Mutating a nanobody against a DsrE family protein

The target is a DsrE family protein from Alcanivoracaceae.

Target sequence: MNLLIARSAPARDTAVRDLADMALTLAAFAQPVTVLFSGAGVLSLLQDQHGDSELVEQLRNLPDFDIRCVAEAQAMTDQLGSDAPLIPVTPLSVSEVQALMHQATQVWGW

Starting nanobody, numbered sequentially rather than by an antibody scheme: QVQLQESGGGLVQPGGSLRLSCAASGDFSSVYMVGWYRQAPGHQRELVAVKLKSGREGYTESVKGRFTISRDNARKMVYLQMNSLKPEDTAVYYCNARKLGRGGISSDEYAYWGQGTQVTVSS

In silico complex, binder last:
């Protein structure tokens, strides 16, 4: 399984868009892909991305390509509160994130 | 809506080259991902090459370094340059285009296919 970790907020750079492009490319070749939203990367899950409609569309396509989307549970609480994320994500505990890291054959960070 | 039609297939000797063309009509500028698939008799259709709107390219391992995908938005064309052809490359090649979906709708509404062009690599 390929693990792509979104660590950066979407506001200033192309990191999350580059991650989404790579995730979609790997999935097109039928590679198993998991995207983990970690720390500030959880800000990509806000409903309001203030005019960045292409980012919103890229993220919304991840589940349609059978890409497993997960996020650090504490970061979701801290950044989203009770608001629903932009896309369906499974919140993971610290121990579940560690288990996921152990299962990955390839890991990339953004 | 996007409609796709392939051309450029044919019979070629091993080591030869072919260039496949895919003519698009309709709303090509909104297409996020273009690709070439192939299907040999008795096999499942497989993705050969893909090109994203950003310019990111991907290739299946068996064609890396031999095949090149390209996209000309002004002419609404997608190409596959196939060099150093092998008998294993014998297949029907299909052009594919995908728009980004808007949720809740079947992915087939956002994927468009051509009818295919036969490539035969034979001594």
């Amino acid at each position: 399984m390929n693990l792509l970790i979104a660590r950066s907020a979407p506001a200033r750079d192309t990191a999350v868009r580059d991650l989404a492009d790579m995730a979609l490319t790997l999935a097109a070749f039928a590679q198993p892909v998991t995207v983990l939203f970690s720390g500030a990367g959880v800000l990509s899950l806000l409903q309001d991305q203030h005019g960045d409609s292409e980012l919103v569309e890229q993220l919304r396509n991840l589940p349609d390509f059978d890409i497993r989307c997960v996020a650090e549970a504490q970061a979701m609480t801290d950044q989203l509160g009770s608001d629903a994320p932009l896309i369906p994500v499974t919140p993971l505990s610290v121990s579940e994130v560690q288990a996921l890291m152990h299962q990955a054959t390839q890991v990339w960070g953004w | 809506q996007v409609q796709l039609q392939e051309s450029g297939g044919g019979l070629v000797q091993p080591g030869g080259s072919l260039r496949l063309s895919c003519a698009a009509s309709g709303d090509f500028s909104s297409v996020y991902m273009v690709g070439w698939y192939r299907q040999a008799p008795g096999h499942q259709r497989e993705l050969v090459a893909v090109k994203l709107k950003s310019g990111r390219e991907g290739y299946t391992e068996s064609v890396k370094g031999r095949f090149t995908i390209s996209r000309d938005n002004a002419r609404k064309m997608v190409y596959l340059q196939m060099n150093s052809l092998k008998p294993e490359d014998t297949a029907v090649y299909y052009c594919n285009a995908r728009k980004l979906g808007r949720g809740g709708i079947s992915s087939d509404e956002y994927a468009y296919w051509g009818q295919g062009t036969q490539v035969t690599v034979s001594s």

All structures and outcomes here reflect how a predictive model sees the interface, and none is a laboratory measurement.

1. S54R replaces a CDR2 serine that hydrogen-bonds to target Asp21. Predicted affinity increases, and the mutant becomes the running best. Arg54 forms salt bridges with target Asp18 and Asp21 and lies against target Arg17, hydrogen-bonding to its backbone. Nanobody Lys53 also gains a salt bridge with target Glu54. A long, positive side chain apparently suits this acidic patch, despite the like charge on Arg17.

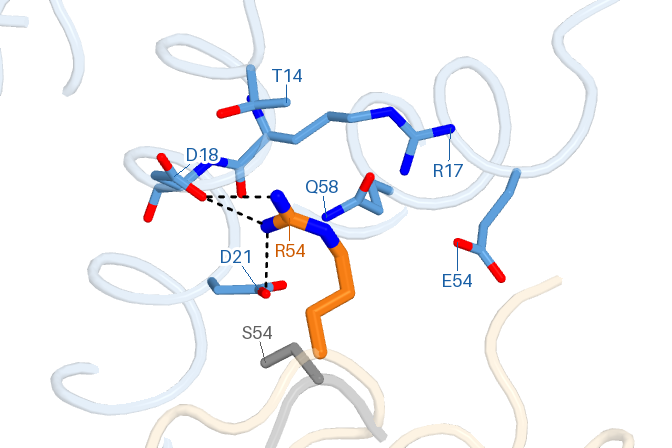
S54R near target Arg17, Asp18 and Asp21, with the old side chain gray, the new one orange and target residues blue. In every panel, a dashed line is a polar contact in that particular model; only those that persist from model to model count as bonds in the text.

2. L52F/R54S/I105G alters CDR2 Leu52, which rests on target Asp21, reverts Arg54, and removes the CDR3 side chain touching target Phe65. Predicted affinity decreases sharply, and the model cannot place the nanobody reliably. Lost salt bridges probably contribute, but the starting design docks with Ser54, so the other mutations may matter too.

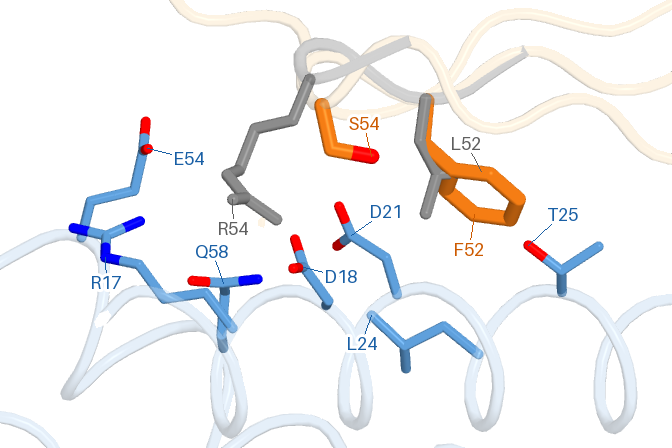
R54S and L52F, overlaid on the earlier pose, near target Arg17, Asp18 and Asp21.

3. R54S/R56Y/G101S removes the salt-bridging Arg54 along with CDR2 Arg56, which lies across target Asp21, Met22 and Thr25. In CDR3, Gly101 only grazes target Glu57, Asn61 and Asp64. The mutant is far less likely to bind, by the model, and has no dependable pose. Stripping two positive charges from beside the target's aspartates is a plausible cause.

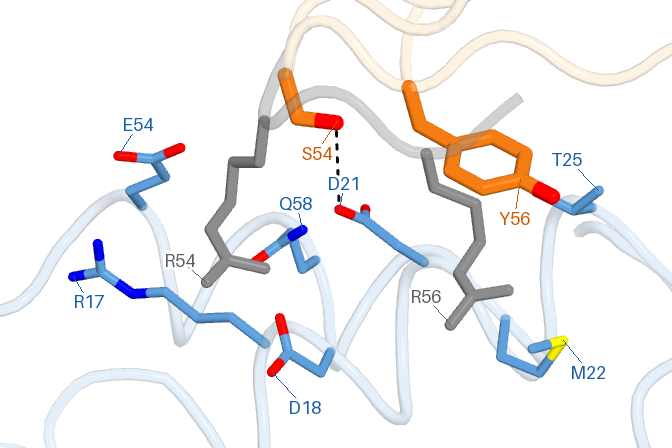
R56Y and R54S near target Asp18, Asp21, Met22 and Thr25.

4. V50E/Y59D/G101L changes CDR2 Val50, which sits against target Phe29, CDR2 Tyr59, which brushes the same ring, and the lightly engaged Gly101. The combination is expected to reduce affinity greatly, and its docking is uncertain. Carboxylates are costly to bury and are probably poor neighbours for Phe29, although the leucine may share the blame.

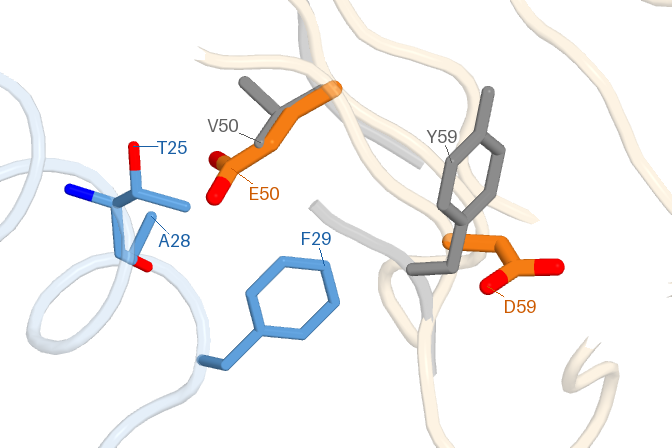
V50E and Y59D, overlaid on the earlier pose, near target Thr25, Ala28 and Phe29.

5. L52R/E57Q/G58D replaces Leu52, the contact with target Asp21, and two CDR2 residues at the margin: Glu57 skims target Thr25, and Gly58 skims both Thr25 and Phe29. Predicted affinity decreases steeply, with no trustworthy complex to inspect. Arginine might seem a natural partner for Asp21, but it could crowd nanobody Arg54 and Arg56. Losing the glycine could also strain the loop.

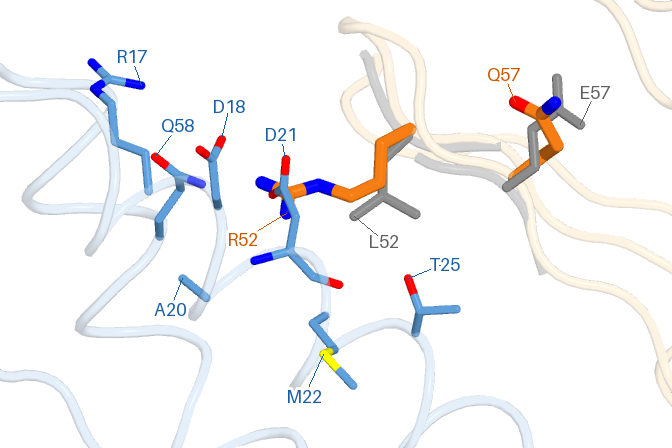
L52R and E57Q, overlaid on the earlier pose, near target Asp21 and Thr25.

6. R54S/R56Y/L100F again removes both arginines beside target Asp21, now with a change to CDR3 Leu100, which nestles against target Glu57, Gln58 and Asn61. By the model, binding is much less likely, and no orientation is convincing. The CDR2 pair shared with mutant 3 is the simplest explanation, leaving the effect of Phe100 unknown.

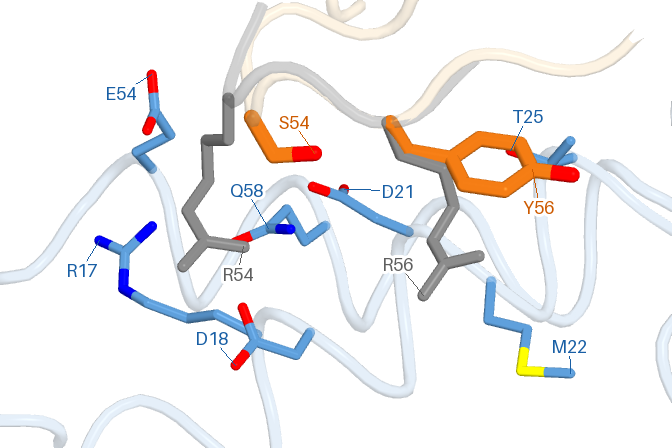
R56Y and R54S, overlaid on the earlier pose, near target Asp18, Asp21 and Met22.

7. V50L/R54N/R56I lengthens the side chain meeting target Phe29 and substitutes neutral residues for the arginines at target Asp18, Asp21 and Met22. A large reduction in affinity is expected, and the nanobody finds no settled position. Neither asparagine nor isoleucine can form a salt bridge, which again points to lost charge, though Leu50 may also fit poorly.

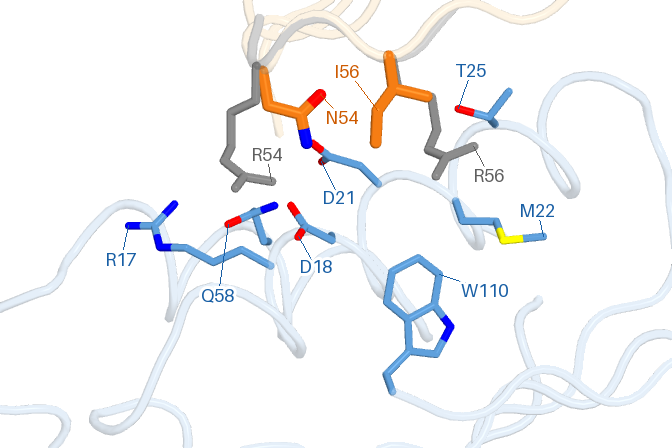
R54N and R56I, overlaid on the earlier pose, near target Asp18, Asp21 and Met22.

8. Y32W/L52Y/G101S targets CDR1 Tyr32, which hydrogen-bonds to target Asp21 and Gln58 and touches target Glu54. It also changes Leu52, beside Asp21, and the peripheral Gly101. Predicted affinity decreases markedly, and the pose becomes unreliable even with both CDR2 arginines intact. Tryptophan lacks the tyrosine hydroxyl, and two enlarged side chains may overfill the space around Asp21.

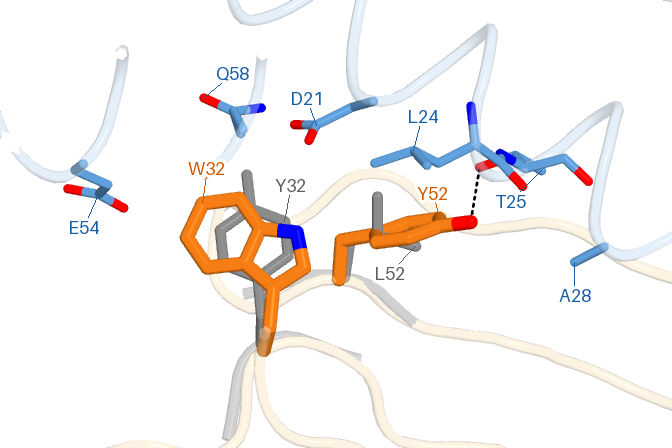
Y32W and L52Y near target Asp21, Leu24 and Gln58.

9. Y32L/V50I/R54K alters the hydrogen-bonding partner of target Gln58, the contact with target Phe29, and the arginine bridging target Asp18 and Asp21. The model rates this mutant far less likely to bind and offers no firm placement. Leucine cannot reproduce the tyrosine's hydrogen bonds, and lysine keeps the charge without arginine's broad guanidinium group. Any of the three mutations could be responsible.

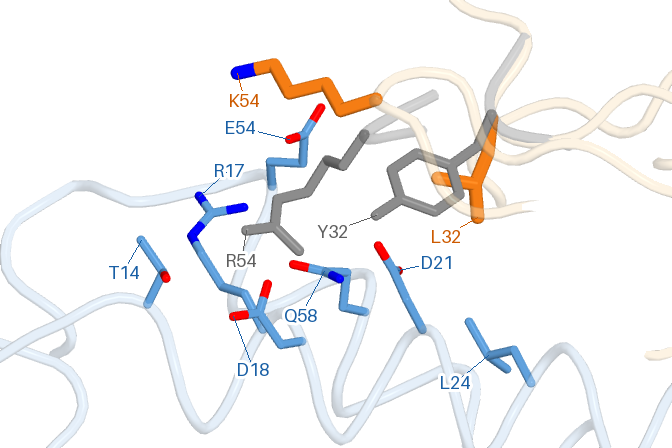
Y32L and R54K, overlaid on the earlier pose, near target Asp18, Asp21 and Gln58.

10. V50Y changes only the valine against target Phe29. It is expected to reduce affinity severely, and the model loses confidence in the docking. Here one position accounts for the result, probably because there is too little room for a ring. A snug site would also fit the mutants carrying glutamate, leucine or isoleucine here, all larger than valine, though none isolates that change.

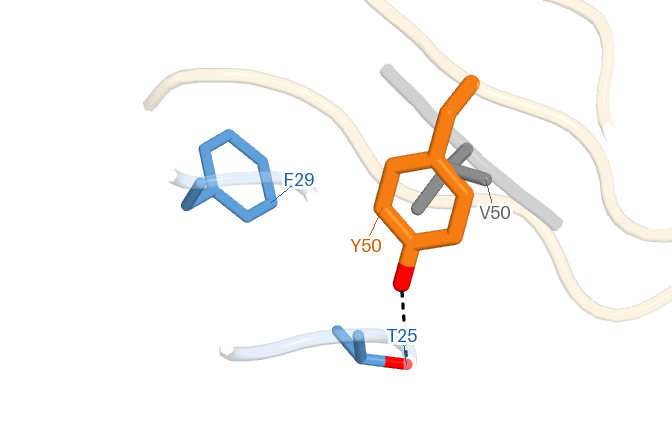
V50Y near target Thr25 and Phe29.

11. R54Q/Y59F/G104M neutralizes the partner of target Asp18 and Asp21 and changes two faint contacts, Tyr59 with target Phe29 and CDR3 Gly104 with target Asp64. Predicted affinity decreases greatly, and no credible binding mode emerges. Glutamine can hydrogen-bond but cannot pair charges, while replacing the glycine may restrict CDR3. The two effects cannot be separated.

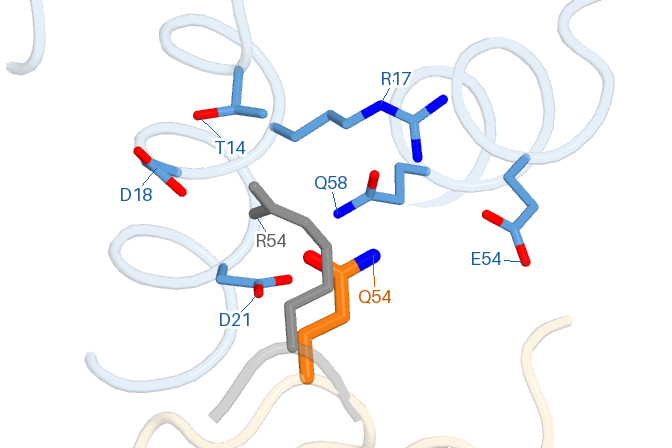
R54Q near target Arg17, Asp18 and Asp21.

12. R102P replaces a CDR3 arginine that has no persistent contact with the target. Predicted affinity is essentially unchanged, so the S54R design remains the running best. Pro102 just reaches target Arg60. The position seems to contribute little directly, and the loop accommodates proline's constrained backbone.

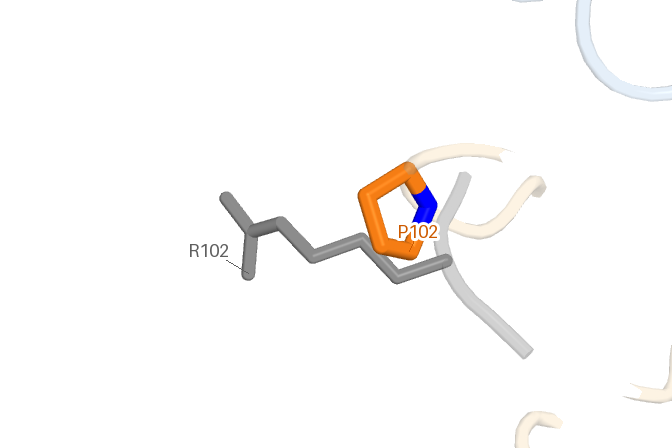
R102P, with no target residue near enough to be shown.

13. R98F/G101S/R102P changes three CDR3 residues. In the running best, neither Arg98 nor Arg102 holds a steady contact, and Gly101 lies at the fringe of target Glu57, Asn61 and Asp64. Predicted affinity increases, and all three mutations are carried forward. Phe98 settles against target Phe65, the Ser101 backbone hydrogen-bonds to target Asn61, and Pro102 grazes target Glu57 and Arg60. Nanobody Ser106 now leans on target Asp64 and makes a backbone hydrogen bond to it. Aromatic packing and a less flexible loop are plausible reasons. R102P alone is neutral, so the gain appears to need R98F, G101S or both. The presence of G101S here also suggests that mutants 3 and 8 suffer mainly from their other mutations.

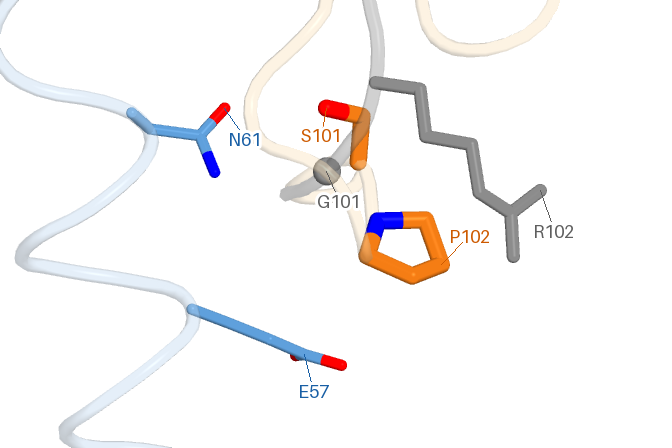
G101S and R102P near target Glu57 and Asn61.

14. G103S adds a side chain to a CDR3 glycine in slight contact with target Arg60. The mutant is about as likely to bind, by the model, and is not retained. Ser103 keeps the same marginal contact, while nanobody Ser106 stops resting against target Asp64, at no evident cost.

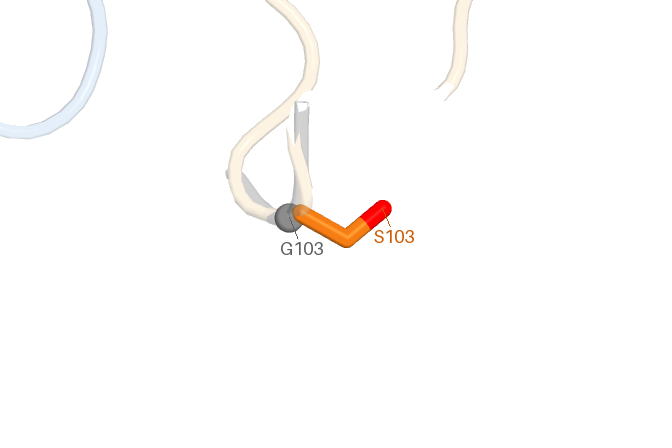
G103S, with no target residue within drawing distance.

15. S29F replaces a CDR1 serine that makes no lasting target contact. It is expected to leave affinity much as it is, and the running best stands. Phe29 of the nanobody also stays clear of the target, so its added hydrophobic surface presumably goes unused.

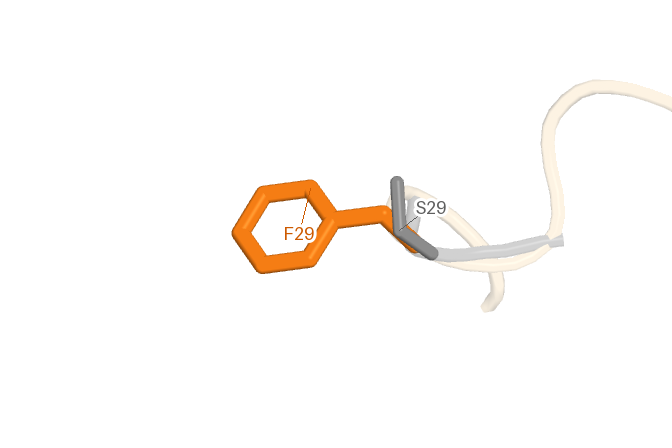
S29F, shown without target residues because none lies nearby.

16. I105V shortens a CDR3 residue whose backbone hydrogen-bonds to target Asp64. Predicted affinity holds roughly steady, and the mutation is not adopted. Val105 preserves the bond, as is reasonable for an interaction made by the main chain.

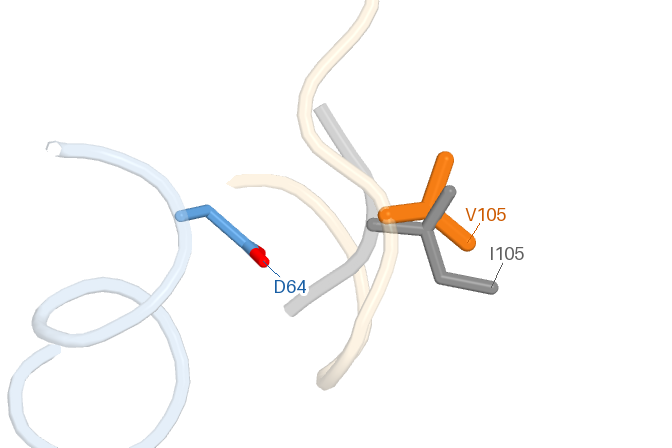
I105V beside target Asp64.

The best design overall is mutant 13, which carries S54R/R98F/G101S/R102P. It is far more likely to bind than the starting nanobody, by the model, although its predicted interface is only moderately certain.

Final sequence: QVQLQESGGGLVQPGGSLRLSCAASGDFSSVYMVGWYRQAPGHQRELVAVKLKRGREGYTESVKGRFTISRDNARKMVYLQMNSLKPEDTAVYYCNAFKLSPGGISSDEYAYWGQGTQVTVSS

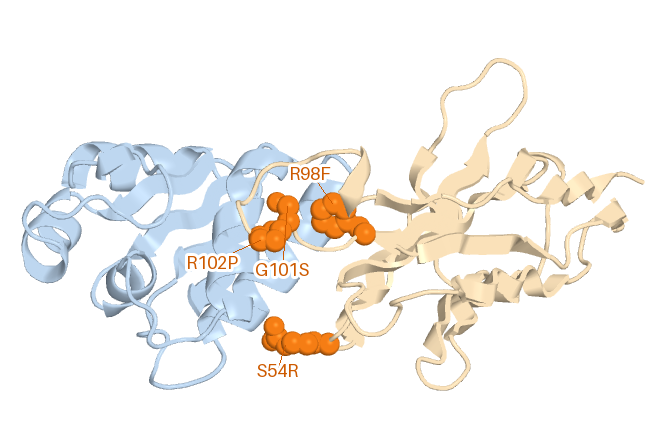
The final complex, with the target pale blue, the nanobody pale orange and the side chains that differ from the start as orange spheres.

The predictions favor a binder that covers three parts of this largely helical surface. At the target's acidic residues, they favor Arg54 bridging Asp18 and Asp21, Lys53 pairing with Glu54, and Tyr32 hydrogen-bonding to Asp21 and Gln58, with Leu52 and Arg56 close against Asp21. At the target's hydrophobic patch, they favor a compact Val50 and framework Leu47 and Thr60 around Phe29, with CDR1 Met33 on Leu24. In CDR3, they favor aromatic Phe98 on target Phe65 and Leu100 against target Glu57, Gln58 and Asn61. Backbone hydrogen bonds from Ser101, Ile105 and Ser106 to target Asn61 and Asp64 complete that region.

The clearest thing to avoid is a bulky ring at nanobody position 50. Replacing Tyr32, Leu52, Arg54 or Arg56 also looks risky, though those losses all come from combined mutations. Positions 29, 102, 103 and 105 each tolerate the single substitution tried, without a predicted gain.